The target is peptide-methionine (R)-S-oxide reductase from Jannaschia: MTDVSRRALLAALPAGAAATLAPAAMAEGHGDGFQYEIIRTDDEWRALLSDDEYAILREGGTERPKSDPLWDSTEAGMYACKGCDLPVYDARWKVVLDVGFLFYRHAEPDSVMTSIDRSVYGQLGGGTGDDGPVVPEGLSEDDLRALDTLLLIETHCRRCASHLGHILLVQQKLLHCINGTALNFTPETA

The starting binder is a 125-residue nanobody, numbered sequentially along its chain: QVQLQESGGGLVQAGGSLRLSCTTSGFSFSDAIISWFRQAPGEEREFVGAILYLVGYTYYADSVKGRFTISRDNAKNTFYLQMNSLKTEDTAVYYCAANDVMRGGLIDPEYYVYWGQGTQVTVSS

The predicted pose of the binder on its target:
């Protein structure tokens, strides 16, 4: 019988045996020492998320443009992190662009954090080496600095560290460019 | 509205050269990847090469590496595909495509949202 919700499943876990030791060992999400409120093993995440959701929220993937049906929605409401239900984006800040991702001018206060995501270098023909994505040849130090500063800013959930998307400069505006697969939407009218 | 327009196609003999242009408008380029694809009759669109707008980095399919070069003129909002040592196998409709979001698959046409109308290149023996 698998009708227990993912939240009810977490509440059913024993509070005292393994969790107190594992959180200390796993407190270093994104490598900067910040302690996230929800820390799960990879197996626990795979039990909660579909393969597509896991690839995005936990592995930093990007959905195909226009694949999520909410990309062009103008409906009022709240978008929350699919991994933990933290509210992250209010629809009042949503900007619809014919690019096929969910764009927002602002996140909710204290809802998201940022990092530098160099995985795009592998996609630009650098490939993947033993230590992760390889920087392609032909980029100067100034070029890399510009890319790191302007194009590679990843954003993720403050509560569970799940990848949400990126902050990008689009049409002279900084926008959060978010995977719809990483979000749950709750309409305002309820 | 983002628009892309190719020009410069035509008939050329094998071994010859041709330069295609892609004029862009309505589009911020700080995050953009601009790519050339080609499609021969009855085939899928094939990646040719790309330029990362912010820093001018270029990447090419193996089949054209060393023969084709992508460049840009930012003042004219124009990107070029210089094709040298052309072969009959290079005959195709050539498209420029762009992605406003530098994410996803570089060589996968489904990750490109903006497309030009295409320009025919015919390489005769």
């Amino acid at each position: 019988m698998t009708d227990v919700s993912r939240r009810a499943l977490l509440a059913a876990l024993p509070a005292g045996a393994a969790a107190t030791l594992a959180p200390a060992a796993m407190a270093e999400g994104h490598g900067d020492g910040f302690q996230y409120e929800i820390i799960r093993t990879d197996d626990e995440w795979r039990a909660l998320l579909s393969d597509d959701e896991y690839a995005i929220l936990r592995e930093g993937g990007t959905e195909r443009p226009k694949s999520d049906p909410l990309w062009d929605s103008t409906e009022a409401g709240m978008y929350a992190c699919k991994g933990c239900d933290l509210p992250v984006y209010d629809a009042r800040w949503k900007v619809v662009l014919d690019v096929g991702f969910l764009f927002y001018r602002h996140a909710e206060p204290d809802s998201v954090m940022t990092s530098i995501d160099r995985s795009v270098y592998g996609q630009l023909g650098g490939g993947t080496g033993d230590d992760g994505p390889v920087v392609p040849e032909g980029l100067s130090e100034d070029d890399l600095r510009a890319l790191d500063t302007l194009l590679l800013i990843e954003t993720h959930c403050r509560r569970c560290a799940s990848h949400l998307g990126h902050i990008l400069l689009v049409q002279q505006k900084l926008l959060h460019c978010i995977n719809g697969t990483a979000l749950n939407f709750t309409p305002e009218t309820a | 509205q983002v628009q892309l327009q190719e020009s410069g196609g035509g008939l050329v003999q094998a071994g010859g050269s041709l330069r295609l242009s892609c004029t862009t408008s309505g589009f911020s380029f700080s995050d953009a990847i601009i790519s050339w694809f080609r499609q021969a009759p009855g085939e899928e669109r094939e990646f040719v090469g790309a330029i990362l707008y912010l820093v001018g980095y270029t990447y090419y399919a193996d089949s054209v590496k060393g023969r084709f070069t992508i460049s840009r003129d930012n003042a004219k909002n124009t990107f070029y595909l210089q094709m040298n040592s052309l072969k009959t196998e290079d005959t195709a409709v050539y498209y420029c495509a762009a992605n406003d979001v530098m994410r996803g698959g570089l060589i996968d046409p489904e990750y490109y949202v903006y497309w030009g109308q295409g320009t025919q290149v015919t390489v005769s023996s």

The site combines a largely hydrophobic patch around target V99, F103 and the L168–V170 strand with a leucine-rich surface that includes L124, L139, L147 and L151, and a more polar loop from T62 to P65. Initially, CDR1 lies by target L169 and Q171, CDR2 covers the leucine-rich surface, and CDR3 reaches across both hydrophobic regions to the polar loop. All structures and binding effects here come from structure prediction, with nothing measured at the bench. Each mutant is compared with its parent, the best design so far.

Carrying L52E/L106S, the nanobody is predicted to bind far more weakly than the parent. Binder L52 in CDR2 only grazes target L124 and L147, while L106 in CDR3 rests against target Q123 and L124. The mutant cannot be placed reliably. Polar groups probably suit this greasy neighbourhood poorly, though either mutation could be responsible.

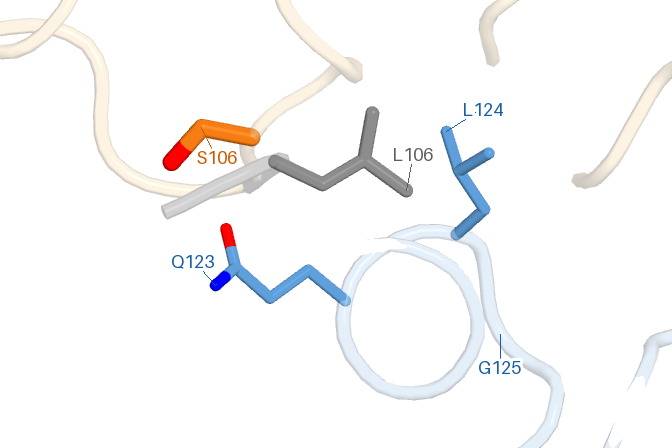
L106S overlaid on the parent's pose near target Q123, L124 and G125, with the old side chain gray, the new one orange and target residues blue. Each close-up shows one of several predicted models, with close polar atoms joined by dashes; some don't hold up in repeat predictions, and the text doesn't count them.

Once Y59L/Y114K is in the sequence, predicted affinity is much lower. In the parent, Y59 in CDR2 lies against target G125, and Y114 in CDR3 hydrogen-bonds to the backbone of target D98. Replacing both tyrosines may loosen two separate footholds, but there is no dependable pose to show which matters more.

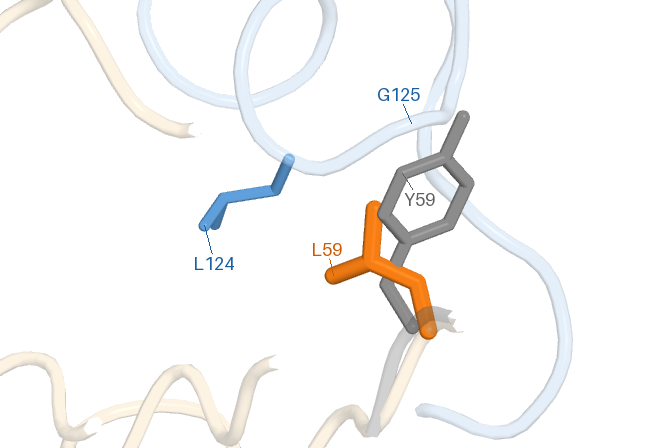
Y59L superimposed on the parent's pose, beside target L124 and G125.

Swapping in S28T/L52A is expected to leave a far weaker binder. S28 in CDR1 touches target Q171 in the parent, and the mutant has no convincing docking. This is another loss involving binder L52, so that leucine may support CDR2 more than its light contacts suggest, although it is never changed alone.

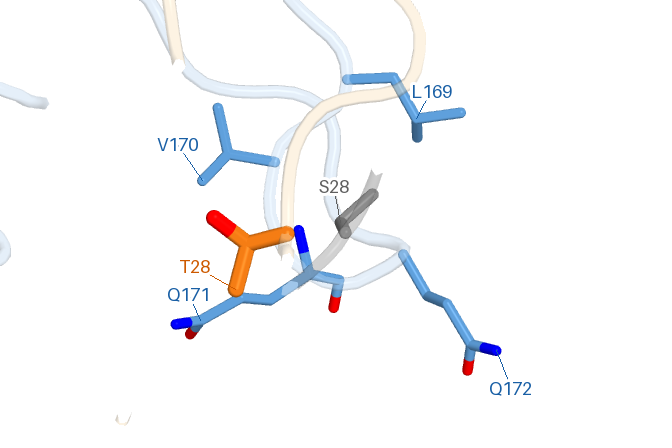
S28T laid onto the parent's pose, alongside target L169 to Q172.

With Y57L alone, the parent is predicted to remain much the better binder. Y57 in CDR2 sits against target L124 and L139 and hydrogen-bonds to the L124 backbone. A leucine side chain cannot make that bond, which may be why the mutant finds no settled pose in this background.

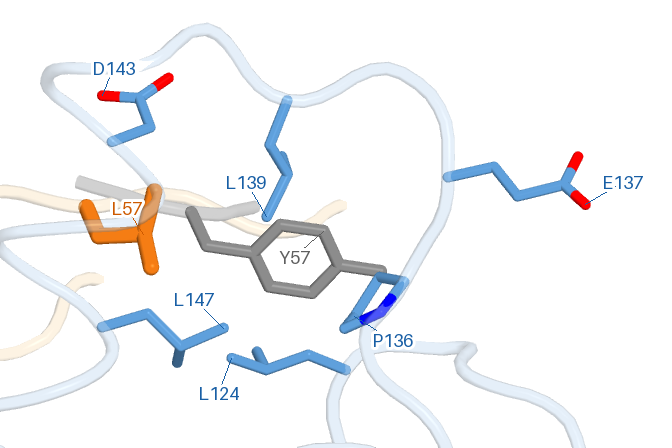
Y57L among target L124, P136, L139, D143 and L147.

D31N is likely to be highly beneficial for binding. In CDR1, the aspartate simply leans on target L169, whereas the asparagine hydrogen-bonds to that residue's backbone and contacts target L151. The amide has nearly the same size, sheds the charge and can donate a hydrogen bond, a plausible match for exposed backbone among hydrophobic side chains. This mutant becomes the parent.

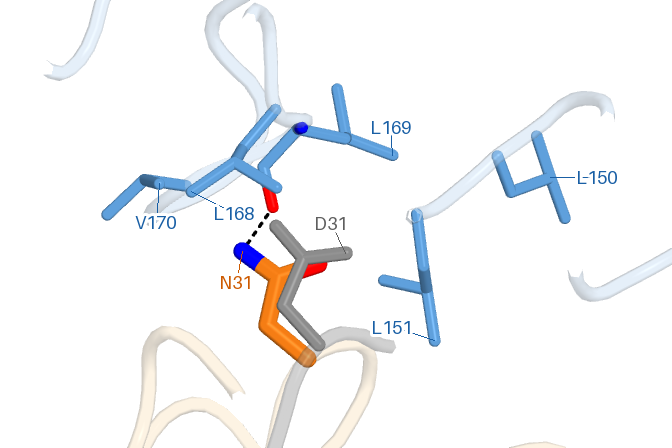
D31N with target L150, L151 and L168 to V170.

Carrying Y57L on top of D31N, the nanobody is probably a far weaker binder than its parent. Here binder Y57 contacts target L124, P136, G138 and L139 and still bonds to the L124 backbone. Without it the placement is again uncertain, so N31 apparently cannot cover for the missing tyrosine.

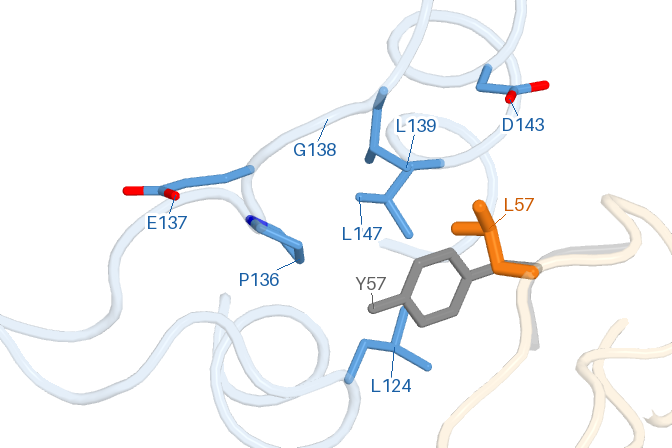
Y57L near target L124, P136 to L139, D143 and L147.

Once S28Q/Y59E is introduced, computed affinity falls sharply. Binder residue 28 moves its contact from target Q171 to Q172, and E59 only brushes target L124 and G125, where the tyrosine sat snugly. Binder L106 also loses its backbone hydrogen bond to target Q123. Glutamate looks a poor substitute for a ring beside leucine, but the longer side chain at 28 may contribute too.

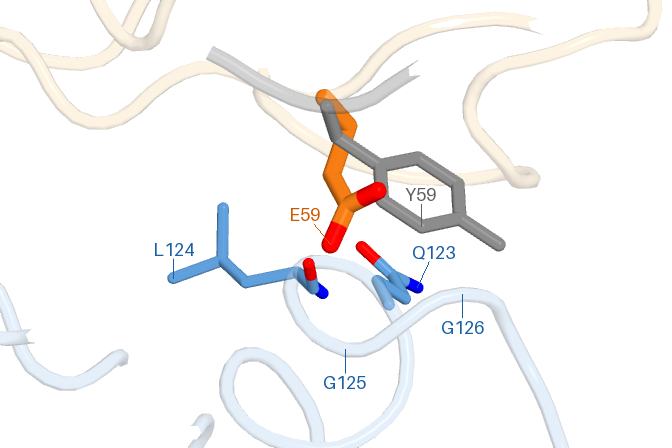
Y59E beside target Q123 to G126.

Swapping in Y57L/D100L gives a stronger predicted binder. L57 gives up the tyrosine's hydrogen bond and settles against target D143 and L147. In CDR3, L100 touches target V99 as the aspartate did, now pairing hydrocarbon with hydrocarbon. CDR1 also engages further: S28 gains a main-chain hydrogen bond with target Q171, and F29 reaches target V99 and F103. Since Y57L alone does badly on this same parent, D100L appears to make the difference, perhaps by removing a charge from the hydrophobic patch. Whether L57 itself helps is unresolved. Both mutations are carried forward.

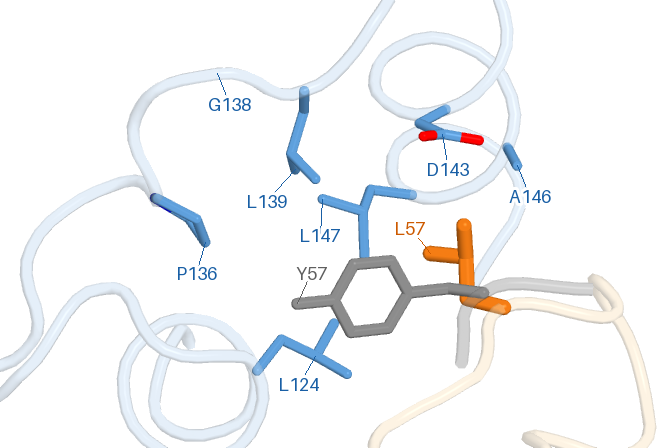
Y57L surrounded by target L124, P136, L139, D143 and L147.

If S28D/F29I is made, the parent is expected to be the better binder. D28 stays against target Q171 but exchanges the main-chain pairing for a bond to the backbone of target Q172. Binder F29 had nestled among target V99, F103 and V170, whereas I29 holds no consistent contact. The shorter, branched side chain may not reach, though the two effects cannot be separated.

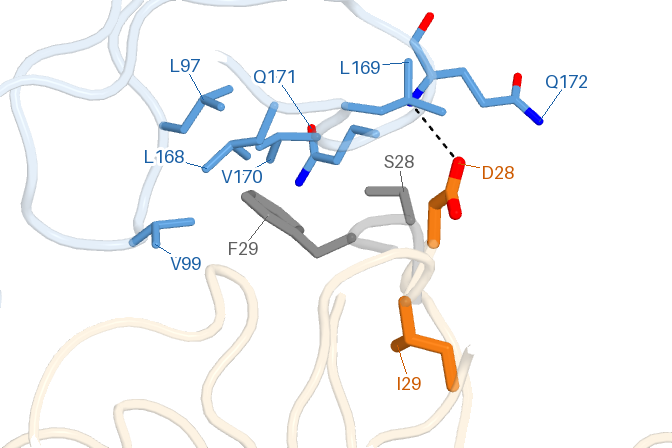
F29I and S28D with target L97, V99 and L168 to Q172.

L100F is likely to be very detrimental to binding. Either side chain contacts target V99; elsewhere, binder L52 loses target L124 and binder R103 picks up target L152. These small changes do not explain so large a drop, although the ring may simply be too bulky.

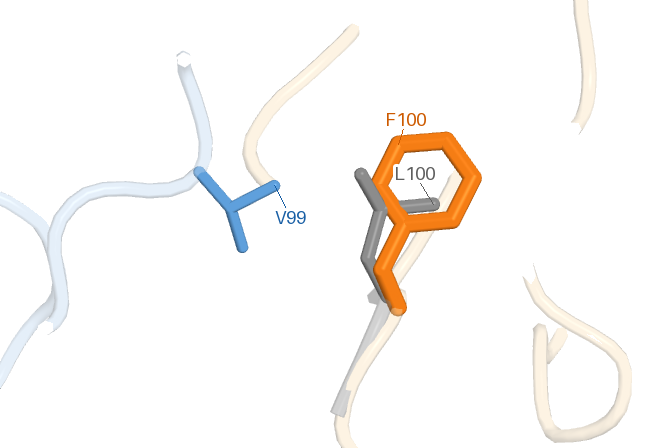
L100F next to target V99.

Carrying S28T/Y59F, the nanobody is predicted to bind more strongly than the parent. T28 preserves the main-chain bond with target Q171, and F59 stays on target L124, suggesting that the tyrosine hydroxyl is dispensable. New contacts appear elsewhere: binder F29 adds target L168, and binder L54 and M102 meet target L151, while binder V55 lets go of target A146 and L150. Better hydrophobic packing may account for the gain, which belongs to the pair. Both mutations stay in the new parent.

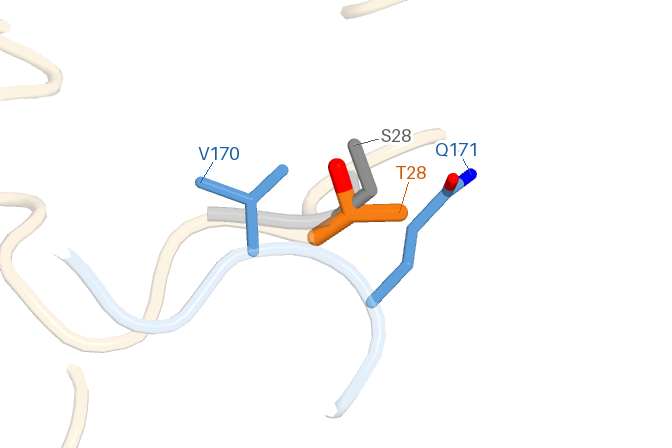
S28T beside target V170 and Q171.

Once T28D/V101I is in place, modelled affinity is far lower. D28 loses the main-chain bond to target Q171. In CDR3, I101 keeps the valine's contact with target F101 but loses target L168, and binder F29 comes away from target V99, F103 and L168. Both mutants with aspartate at 28 lose the same pairing, which casts suspicion on it, but crowding by isoleucine is also possible.

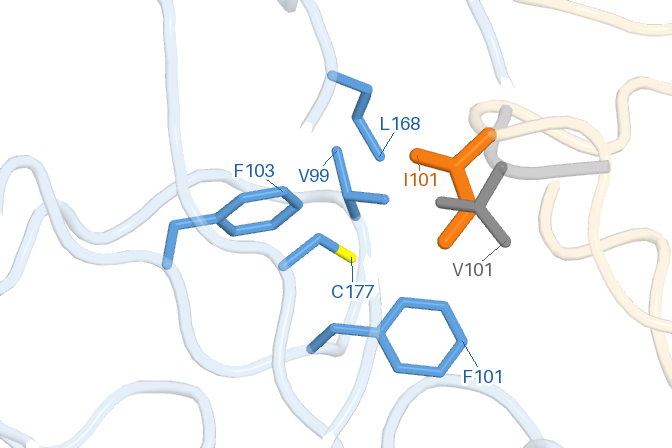
V101I among target V99, F101, F103, L168 and C177.

Swapping in F29W/L57M is expected to weaken the binder. W29 remains in the hydrophobic patch, trading target L168 for L97. M57 makes only glancing contacts, where leucine had rested on target L124, P136 and L139. Hydrogen bonds from binder N31 to target L151 and from binder G104 to target Q123 also disappear, so shape seems to matter even when the replacements are hydrophobic.

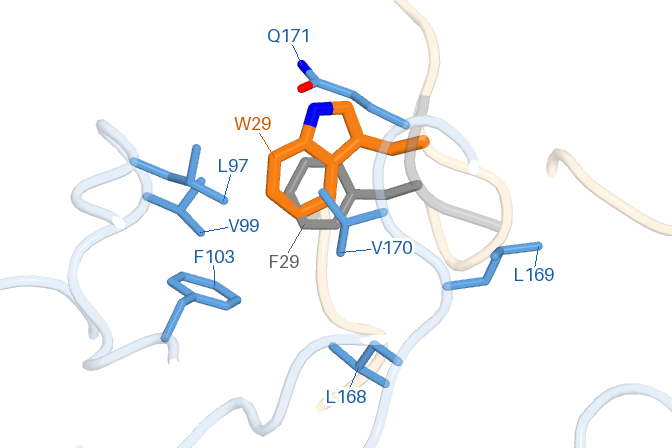
F29W with target L97, V99, F103 and L168 to Q171.

If V55R is introduced, the parent keeps the better predicted affinity. This CDR2 valine lies against target D143, but arginine contacts target A146 and T149 instead and forms no salt bridge with the aspartate. Binder F29, N31 and L57 each lose a contact, suggesting that accommodating the long side chain disturbs the wider fit.

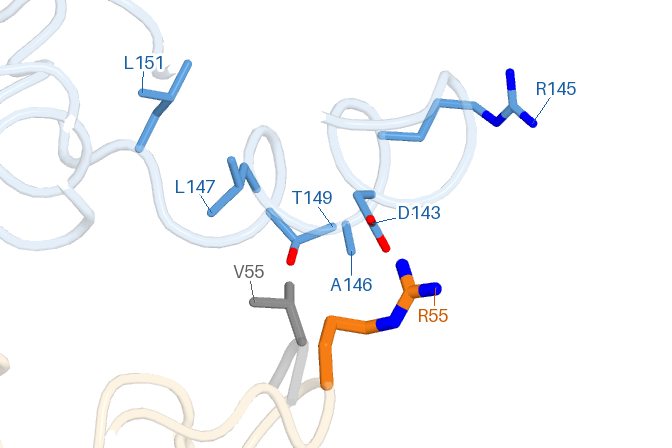
V55R near target D143, A146, L147 and T149.

Y111H is likely to be about neutral for binding. The CDR3 tyrosine spans target T62 to P65 and hydrogen-bonds to the T62 backbone, while histidine retains only the contact with target R64. The contact losses would suggest a penalty; perhaps a ring against that arginine is enough. The parent keeps Y111.

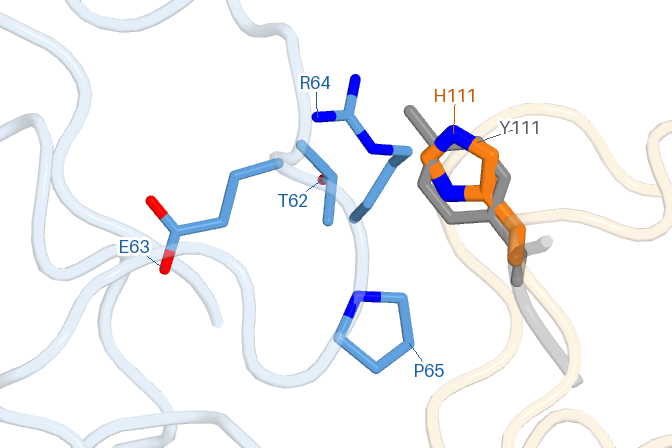
Y111H against target T62, E63, R64 and P65.

Carrying G104L, the nanobody is predicted to be a much weaker binder. The backbone of this CDR3 glycine hydrogen-bonds to target Q123. Leucine instead meets target T62, P65 and F101, and the pose shifts, costing binder S30 its main-chain bond with target L169 and binder F29 part of its packing. There seems to be no room for a large side chain in the parent's arrangement.

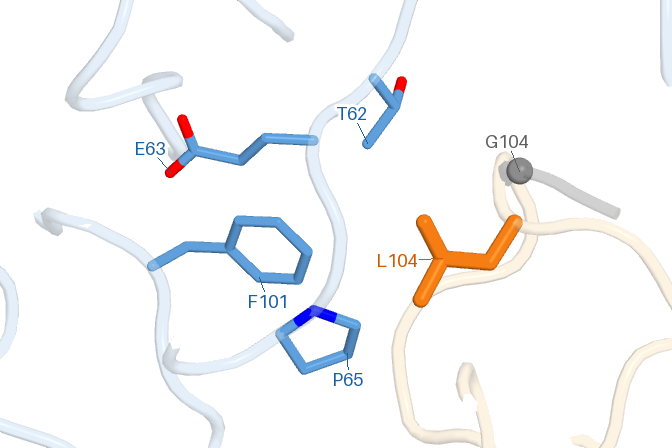
G104L with target T62, E63, P65 and F101.

Once S30T/Y111N is in the sequence, expected affinity drops steeply. In CDR1, T30 still bonds to the backbone of target L169, but the serine's main-chain pairing and packing are gone. N111 only skims target R64 and P65. Given that histidine is tolerated at 111, losing the ring altogether may matter, as may the disturbed pairing at 30.

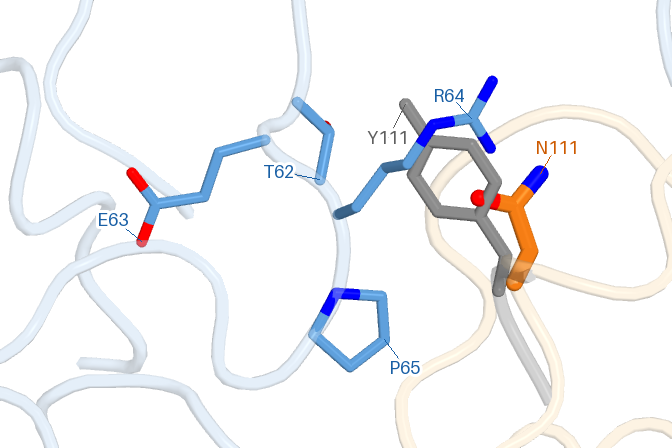
Y111N beside target T62 to P65.

Swapping in L54K/V55L leaves an about equally good binder in the prediction. In CDR2, L54 had touched target L151, and K54 finds no lasting partner. Meanwhile binder residue 55 moves from target D143 to L147 and L151, so the new leucine plausibly takes over from its neighbour. The parent is retained.

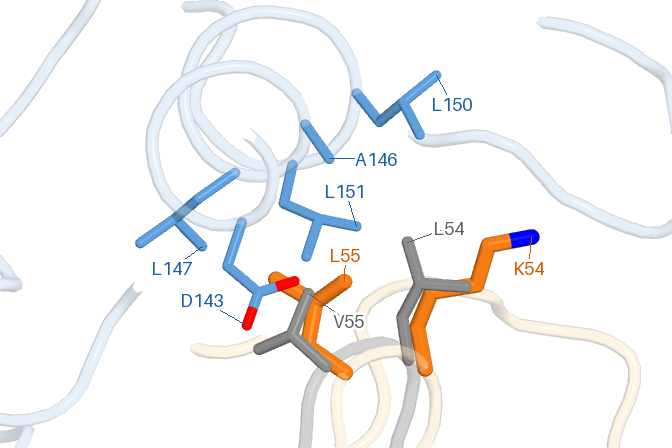
V55L and L54K near target D143, A146, L147, L150 and L151.

The best design overall carries S28T/D31N/Y57L/Y59F/D100L, has a confidently modelled interface, and is predicted to bind far better than the start: QVQLQESGGGLVQAGGSLRLSCTTSGFTFSNAIISWFRQAPGEEREFVGAILYLVGLTFYADSVKGRFTISRDNAKNTFYLQMNSLKTEDTAVYYCAANLVMRGGLIDPEYYVYWGQGTQVTVSS

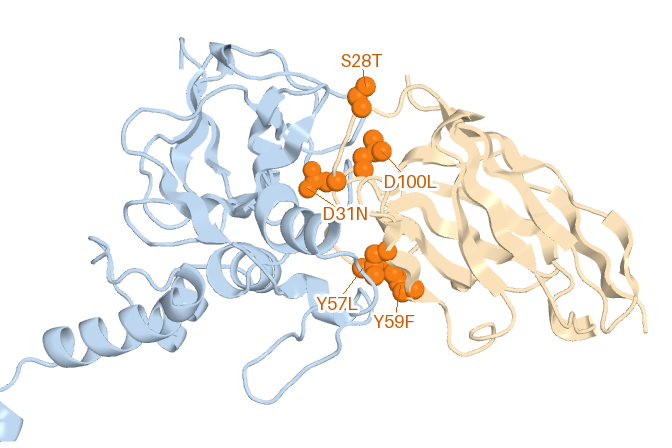
The whole final complex, with the target pale blue, the binder pale orange and the side chains that differ from the start as orange spheres.

Against this target, the predictions favor a CDR1 that pairs with exposed backbone. Binder T28 and S30 make main-chain bonds with target Q171 and L169, a neutral amide at 31 bonds to the backbones of target L151 and L169, and phenylalanine at 29 fills the adjoining hydrophobic patch. Modest aliphatic side chains in CDR3, leucine at 100 and valine at 101, complete that packing.

In CDR2 they favor hydrophobic cover for the target's leucines: L52, a leucine at 54 or 55, and an aromatic ring at 59. Leucine at 57 is accepted only in designs that also carry L100. The rest of CDR3 does best with glycine at 104 and a ring, tyrosine or histidine, at 111. Binder R103 and E110 form salt bridges with target D117 and R64, and binder L106 and Y114 hold target Q123 and D98, though none of these four is probed alone.

The clearest things to avoid are aspartate at binder 31 or 100, phenylalanine at 100, leucine at 104 and arginine at 55. Paired mutations also argue, less directly, against acidic residues at 28, 52 and 59, and against anything that breaks CDR1's main-chain pairing with the target.